Fitting a helical minibinder to an inhibitor I9 domain

This site poses a problem of mixed chemistry. Its strands display tyrosine rings and aliphatic side chains, while an alanine-rich loop beside them leaves polar backbone exposed, so a binder must accommodate both greasy surface and hydrogen-bonding groups. The target is an inhibitor I9 domain-containing protein from Malpighiales, and we approach it with a helical minibinder of 94 residues. Every structure and binding effect here is computed rather than measured.

The target sequence: MAESVPSTADSSSTASVQIVYTERTQDEEPEAYHIRTLASVLGSEDAAKEALLYSYKAAASGFSAKLTPQQVEQISKLPGVLQVVPSKKLQLHTGPGIGRLH

The starting binder: SEEEMEKFFEKAMEELEKIINNPDPSIETLEIAIRMAERLMKILYREIKKYKEKLKRNPSEEARERLLENIEMDFHFEELKDELEKRLERKRNQ

This is the structural model for those sequences.
């Protein structure tokens, strides 16, 4: 029962949705590879599964996940990670307006 | 040609927007939208492969940027297709 001082992260270290582009693996299911990659930064597969939003496998390999800026820095250095970019919302899905991809 | 592909993309995007913005599309409409998304993703697959080959032969920032744009677009269509499939499943269970 120690009174823990809350670790104060400022709002700039809050997790946000990131798109992580990766090399394609031939010998592993794409989602398993993405979970393993994410787990190496988050510390466990359970944390990775909670943070993972989408696992992309069609024409290119990658995933979207909630990552803090520190985690973005860490994952960008991993072998097999090609790029990390912030997620944009699909504009096709906005209500009365017309959305466009760019 | 490149112009024909761009015009096809624009038309397909407009049709998908109409379907996504429809609050209660029919099962047939959802099935058509899913097939359209699949066709767009096949085109993007070819473009991604093309730019990967270009980068192997002649690295350039322009080719890299186009490759990344095509990948991002393919990711968006993959998510859109998943949303359409979820809507279809919900409608079939009504």
């Amino acid at each position: 029962m120690a009174e823990s001082v809350p670790s104060t992260a400022d709002s700039s270290s809050t997790a946000s949705v990131q798109i992580v582009y990766t090399e394609r693996t031939q010998d592993e299911e794409p989602e398993a590879y993405h979970i393993r990659t994410l787990a190496s930064v988050l510390g466990s597969e359970d944390a990775a599964k909670e943070a993972l939003l989408y696992s992309y496998k069609a024409a290119a390999s990658g995933f979207s996940a909630k990552l803090t800026p520190q985690q973005v820095e860490q994952i960008s250095k991993l072998p097999g990670v090609l790029q990390v970019v912030p997620s944009k919302k699909l504009q096709l899905h906005t209500g009365p307006g017309i959305g466009r991809l760019h | 040609s490149e112009e024909e592909m761009e015009k096809f993309f624009e038309k397909a995007m407009e049709e998908l927007e109409k379907i996504i913005n429809n609050p209660d599309p029919s099962i047939e409409t959802l099935e058509i939208a899913i097939r359209m998304a699949e066709r767009l993703m096949k085109i993007l697959y070819r473009e991604i492969k093309k730019y990967k080959e270009k980068l192997k032969r002649n690295p350039s920032e322009e080719a890299r940027e186009r490759l990344l744009e095509n990948i991002e677009m393919d990711f968006h269509f993959e998510e859109l297709k998943d949303e359409l499939e979820k809507r279809l499943e919900r409608k079939r269970n009504q």

The binder's third helix makes most of the initial contact, with Phe75 lying between the target's strands and loop. Each round mutates the running best, and mutations carry forward only when predicted binding improves.

We begin on the third helix with Asp74 to Trp and Phe75 to Leu, and predicted binding deteriorates sharply. Asp74 had hydrogen-bonded to the backbone of target Ala59, while Phe75 nestled among target Ile19, Tyr21, Tyr56 and Ala60 through Gly62. The variant cannot be placed reliably, so we cannot say which mutation matters more.

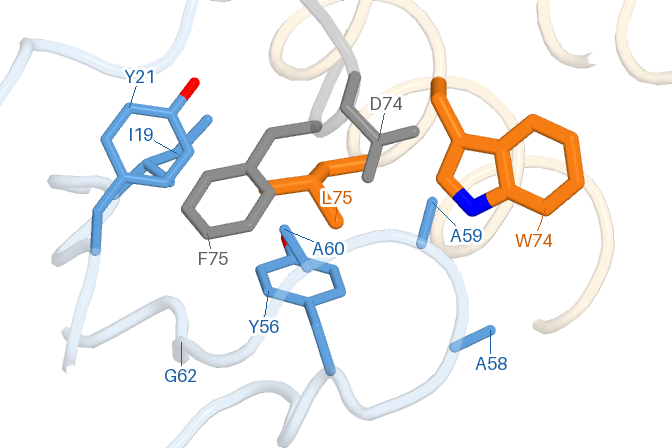
Asp74 to Trp and Phe75 to Leu, with old side chains gray, new ones orange, and target residues including Tyr21, Tyr56 and Ala59 blue. Only one of the repeated predictions is pictured each time, with dashes for its possible hydrogen bonds; only those that persist from model to model count as bonds in the text.

With Tyr45 to Leu on the second helix and Ile71 to Met on the third, the modelled interface binds about as before. Leucine still meets target Ala59, and methionine keeps target Tyr21 and Ala60 while reaching the target's Leu82. The extra reach brings no evident net gain.

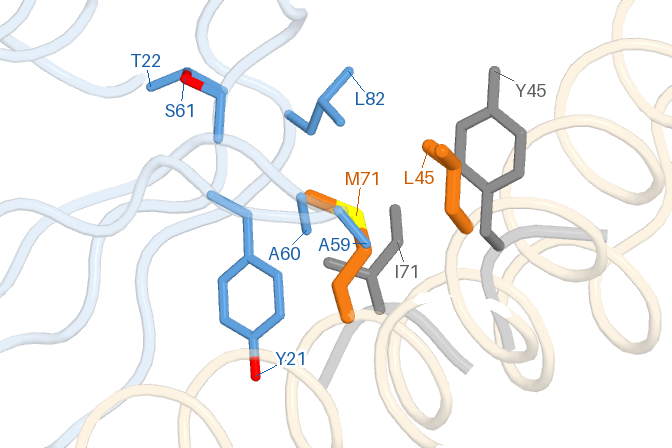
Tyr45 to Leu and Ile71 to Met, with target Tyr21, Ala59, Ala60 and Leu82.

The predicted affinity conferred by Glu17 to Gln and Ile20 to Val, on the first helix, roughly equals that of the running best. Neither original residue had a steady partner on the target, and the glutamine only grazes target Leu101.

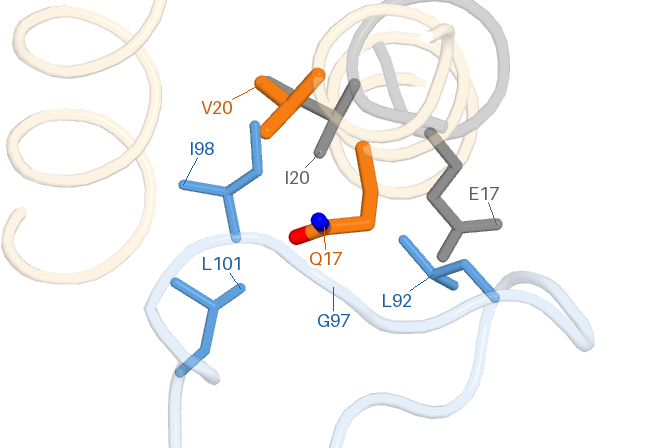
Glu17 to Gln and Ile20 to Val, with target Leu92, Ile98 and Leu101.

Next come Phe77 to Tyr and Glu79 to Phe on the third helix, which neither help nor hurt computed binding. Position 77 stays out of contact. Phe79 keeps target Tyr54 but gives up glutamate's hydrogen bond to target Tyr56; a new bond from binder Asp82 to Tyr54 may compensate.

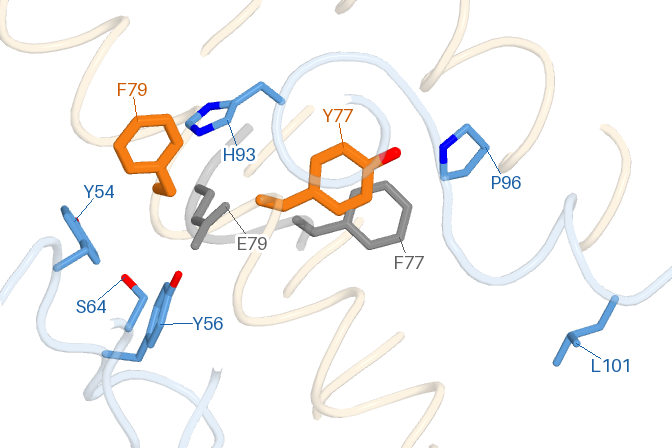
Phe77 to Tyr and Glu79 to Phe, with target Tyr54 and Tyr56.

With Ile48 to Tyr on the second helix and Glu78 to Met on the third, predicted binding deteriorates greatly. Ile48 had only brushed target Ala59, but Glu78 lay against target Tyr56 and Ala58 and bonded to the Lys57 backbone. No reliable pose emerges; losing the carboxylate or crowding the loop with tyrosine could be responsible.

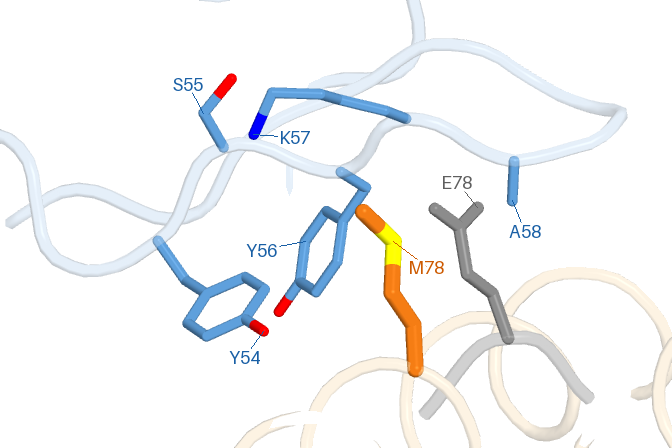
Glu78 to Met, with target Tyr56, Lys57 and Ala58.

The variant with Arg64 to Gln and Met73 to Val, both on the third helix, is expected to bind no differently. Arginine's hydrogen bond to target Gln83 disappears, while valine finds target Leu90. That bond seems either dispensable or offset by the new contact.

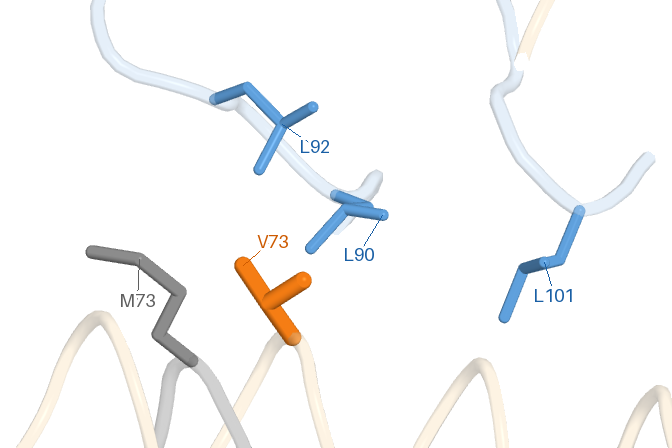
Met73 to Val, with target Leu90 and Leu92.

The predicted affinity conferred by Glu17 to Leu and Ile71 to Val far exceeds that of the running best, and we keep both. Leu17 now engages target Leu92, while the smaller Val71 retains target Tyr21 and Ala60. The binder shifts, bonding its Arg64 to the backbone of target Leu82 and its Asp82 to target Tyr54. A hydrophobic foothold for the first helix is a plausible explanation, though neither mutation is tested alone.

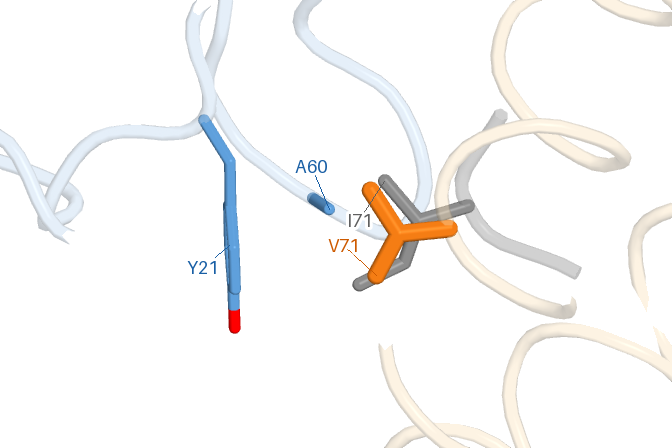
Ile71 to Val, with target Tyr21 and Ala60.

We then evaluate Asn70 to Thr and His76 to Asp on the third helix, which hurt predicted binding. Position 70 has no steady contact either way. His76 had rested against target Leu90 and Leu92, and aspartate loses both, perhaps because a charge suits those leucines poorly.

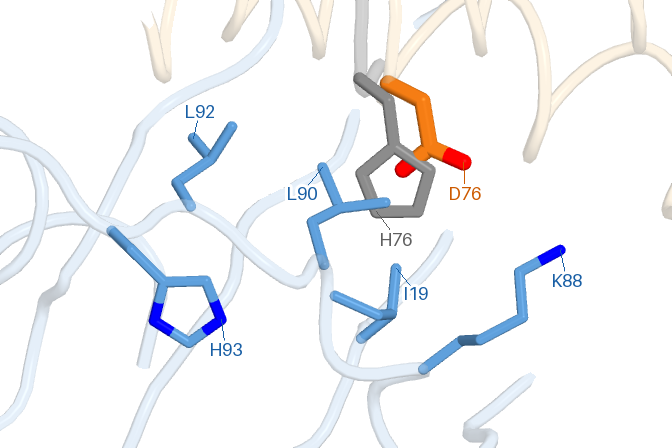
His76 to Asp, with target Leu90 and Leu92.

With Tyr45 to Phe and Glu79 to Asn, modelled binding deteriorates steeply. Phe45 still meets target Ala59. The shorter Asn79 keeps target Tyr54 but loses the bond to Tyr56, and binder Leu68 slips off target Tyr21. Since Phe79 lost the same bond without a net penalty, that loss alone is an incomplete explanation.

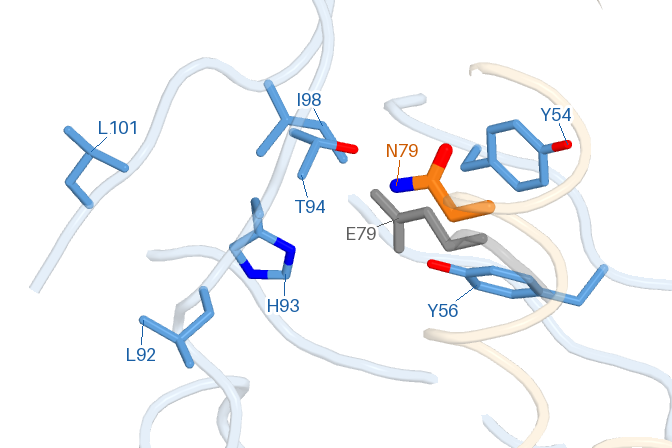
Glu79 to Asn, with target Tyr54 and Tyr56.

For Leu67 to Asp and Asp82 to Phe, on the third helix, the interface is predicted to bind far worse. Position 67 skims target Tyr21 before and after, but now puts a charge by that ring. Phe82 touches target Tyr54 without aspartate's hydrogen bond, which binder Glu83 takes over. Either the new charge or the new bulk may be costly.

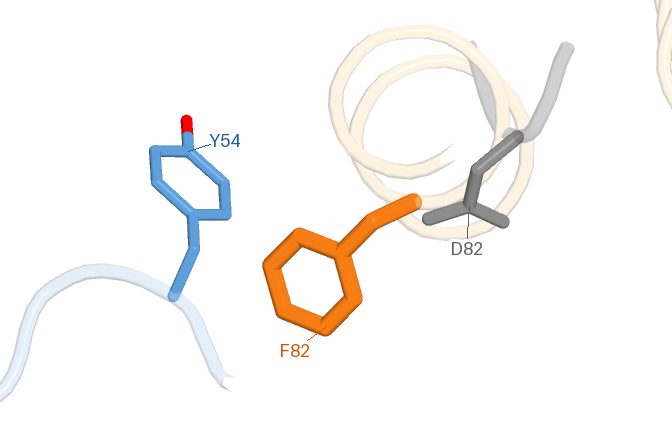
Asp82 to Phe, with target Tyr54.

The computed affinity with Phe75 to Tyr and Glu78 to Ile trails the running best by a wide margin. Tyr75 gains hydrogen bonds to the target backbone from Ala60 through Gly62. However, Ile78 cannot keep glutamate's bonds to the backbone of target Lys57 and Ala58, and binder Asp74 loses its bond to Ala59. The new bonds apparently cannot replace those of the carboxylates.

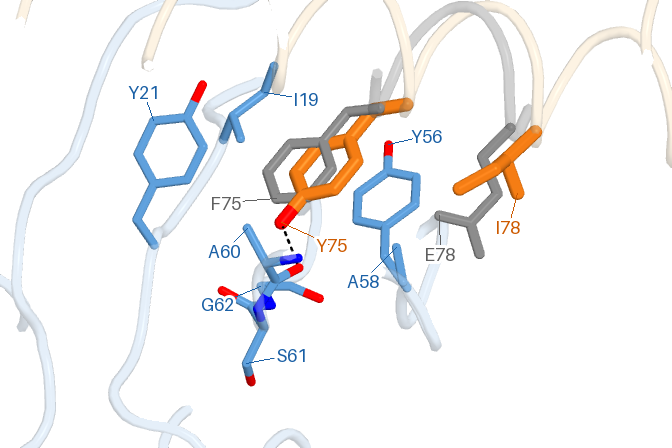
Phe75 to Tyr and Glu78 to Ile, with target Tyr56, Ala58, Ala60, Ser61 and Gly62.

Another round pairs Tyr45 to Phe with Leu68 to Asn, which greatly hurts predicted binding. On the third helix, Asn68 forms hydrogen bonds with leucine's former partners, target Tyr21 and Gln83, while binder Arg64 loses its bonds to the target. Position 68 may prefer a hydrophobic residue. Yet Phe45, though still against target Ala59, has now appeared in two large setbacks.

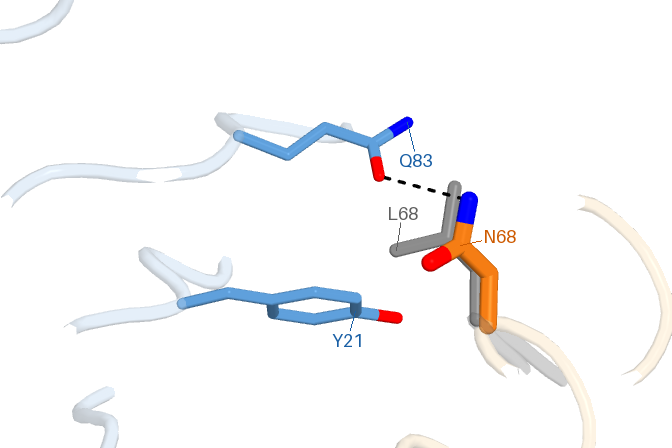
Leu68 to Asn, with target Tyr21 and Gln83.

With Asn21 to Leu on the first helix and Glu83 to Asp on the third, predicted binding is essentially unchanged. Their faint contacts with target Ile98 and Leu101, respectively, vanish, suggesting that these were peripheral.

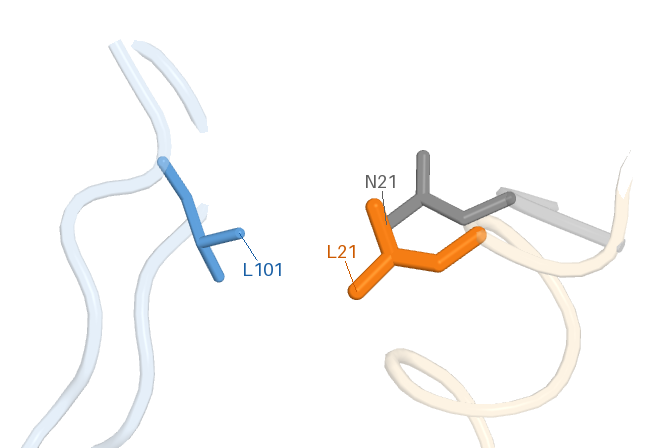
Asn21 to Leu, with target Leu101.

For Glu6 to Leu and Glu72 to Leu, the modelled interface binds better, and both carry forward. Position 6, on the first helix, makes no steady contact. On the third, Glu72 had touched target Val85, and leucine spans both Val85 and Ile19. Matching these greasy strand residues is the likelier cause, although the pair is never separated.

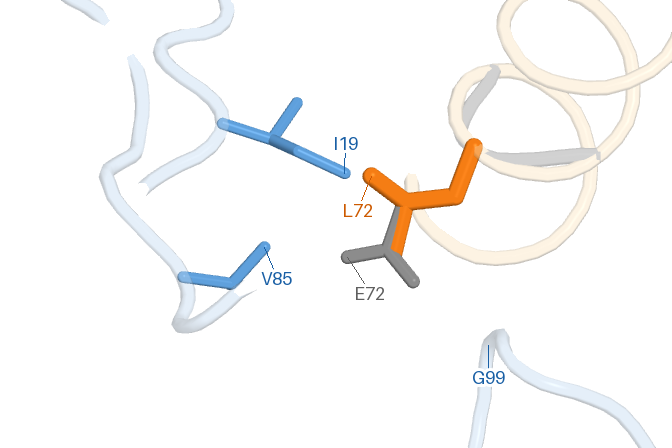
Glu72 to Leu, with target Ile19 and Val85.

The expected affinity conferred by Glu69 to Tyr and Asp82 to Met about equals that of the running best. Position 69, on the third helix, stays unengaged. Met82 rests on target Tyr54 while binder Glu83 supplies the hydrogen bond, so aspartate appears replaceable here.

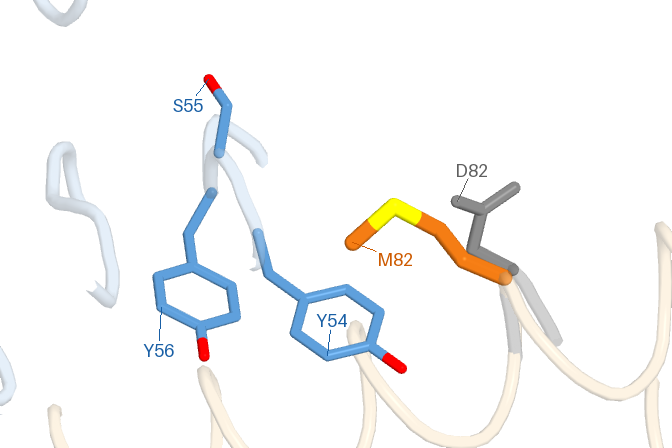
Asp82 to Met, with target Tyr54.

We evaluate Leu17 to Ile and Leu72 to Pro, which hurt computed binding severely. Leu17 had come to rest on target Leu90, whereas isoleucine merely grazes Leu92. Pro72 scarcely reaches target Ile19 and Val85. Proline also lacks the amide hydrogen a helix needs, and distortion might explain why nearby binder Asp74 loses its loop bond and Phe75 leaves target Tyr21.

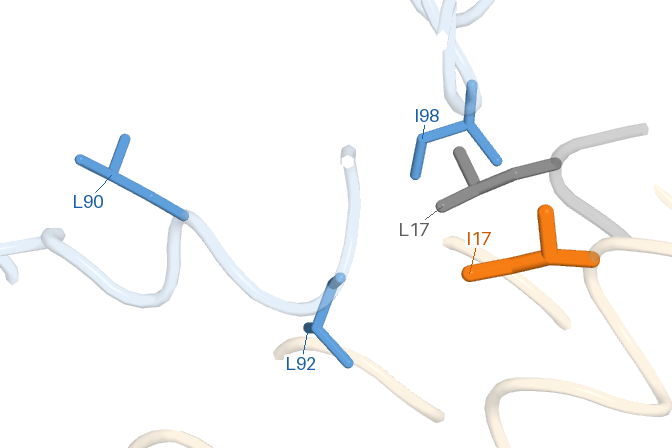
Leu17 to Ile, with target Leu90 and Leu92.

With His76 to Ala and Glu79 to Gln, predicted binding holds about level. Alanine largely releases target Leu90, which binder Leu72 picks up, and glutamine preserves contact with target Tyr54 and the bond to Tyr56. Position 79 seems not to need a charge, and the earlier Asp76 result may reflect added charge more than lost histidine.

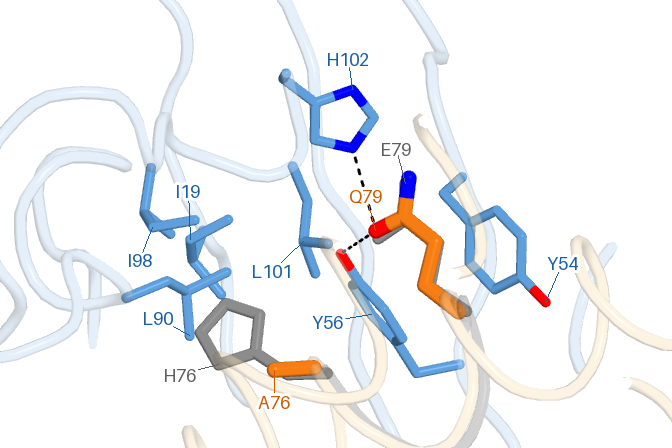
His76 to Ala and Glu79 to Gln, with target Tyr54, Tyr56 and Leu90.

The best design overall therefore carries Glu6 to Leu, Glu17 to Leu, Ile71 to Val and Glu72 to Leu. Its interface is confidently modelled, and it is predicted to bind far better than the start.

Its sequence: SEEEMLKFFEKAMEELLKIINNPDPSIETLEIAIRMAERLMKILYREIKKYKEKLKRNPSEEARERLLENVLMDFHFEELKDELEKRLERKRNQ

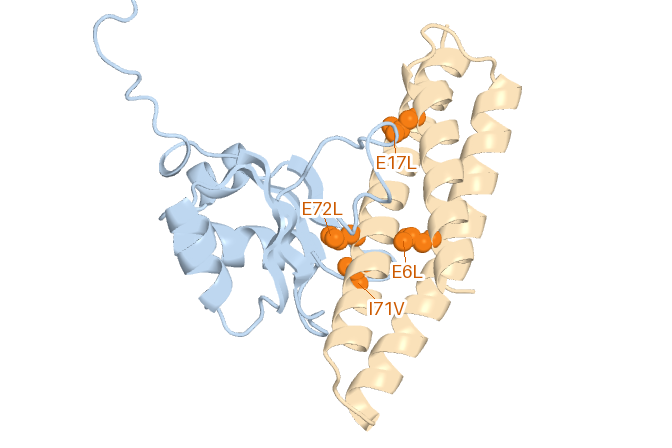
The whole final complex, with the target pale blue, the binder pale orange, and side chains that differ from the start as orange spheres.

So what does this target want? The predictions favor a hydrophobic centre: binder Phe75 between strands and loop, Val71 against target Tyr21 and Ala60, and Leu72 over target Ile19 and Val85. On the flanks, they favor binder Leu17 near target Leu90 and Leu92, and binder Leu68 against target Gln83. For the target's exposed backbone from Lys57 to Ala59, they favor keeping the binder's carboxylates, Asp74 and Glu78. Binder positions 79 and 82, beside target Tyr54, allow more variety, including glutamine and methionine respectively.

Because the mutations come in pairs, the warnings are tentative. In the binder, the predictions disfavor proline within the contact helix, aspartate at 67 or 76, asparagine at 68 or 79, phenylalanine at 45 or 82, and replacing Phe75 or the acids that hold the target's loop.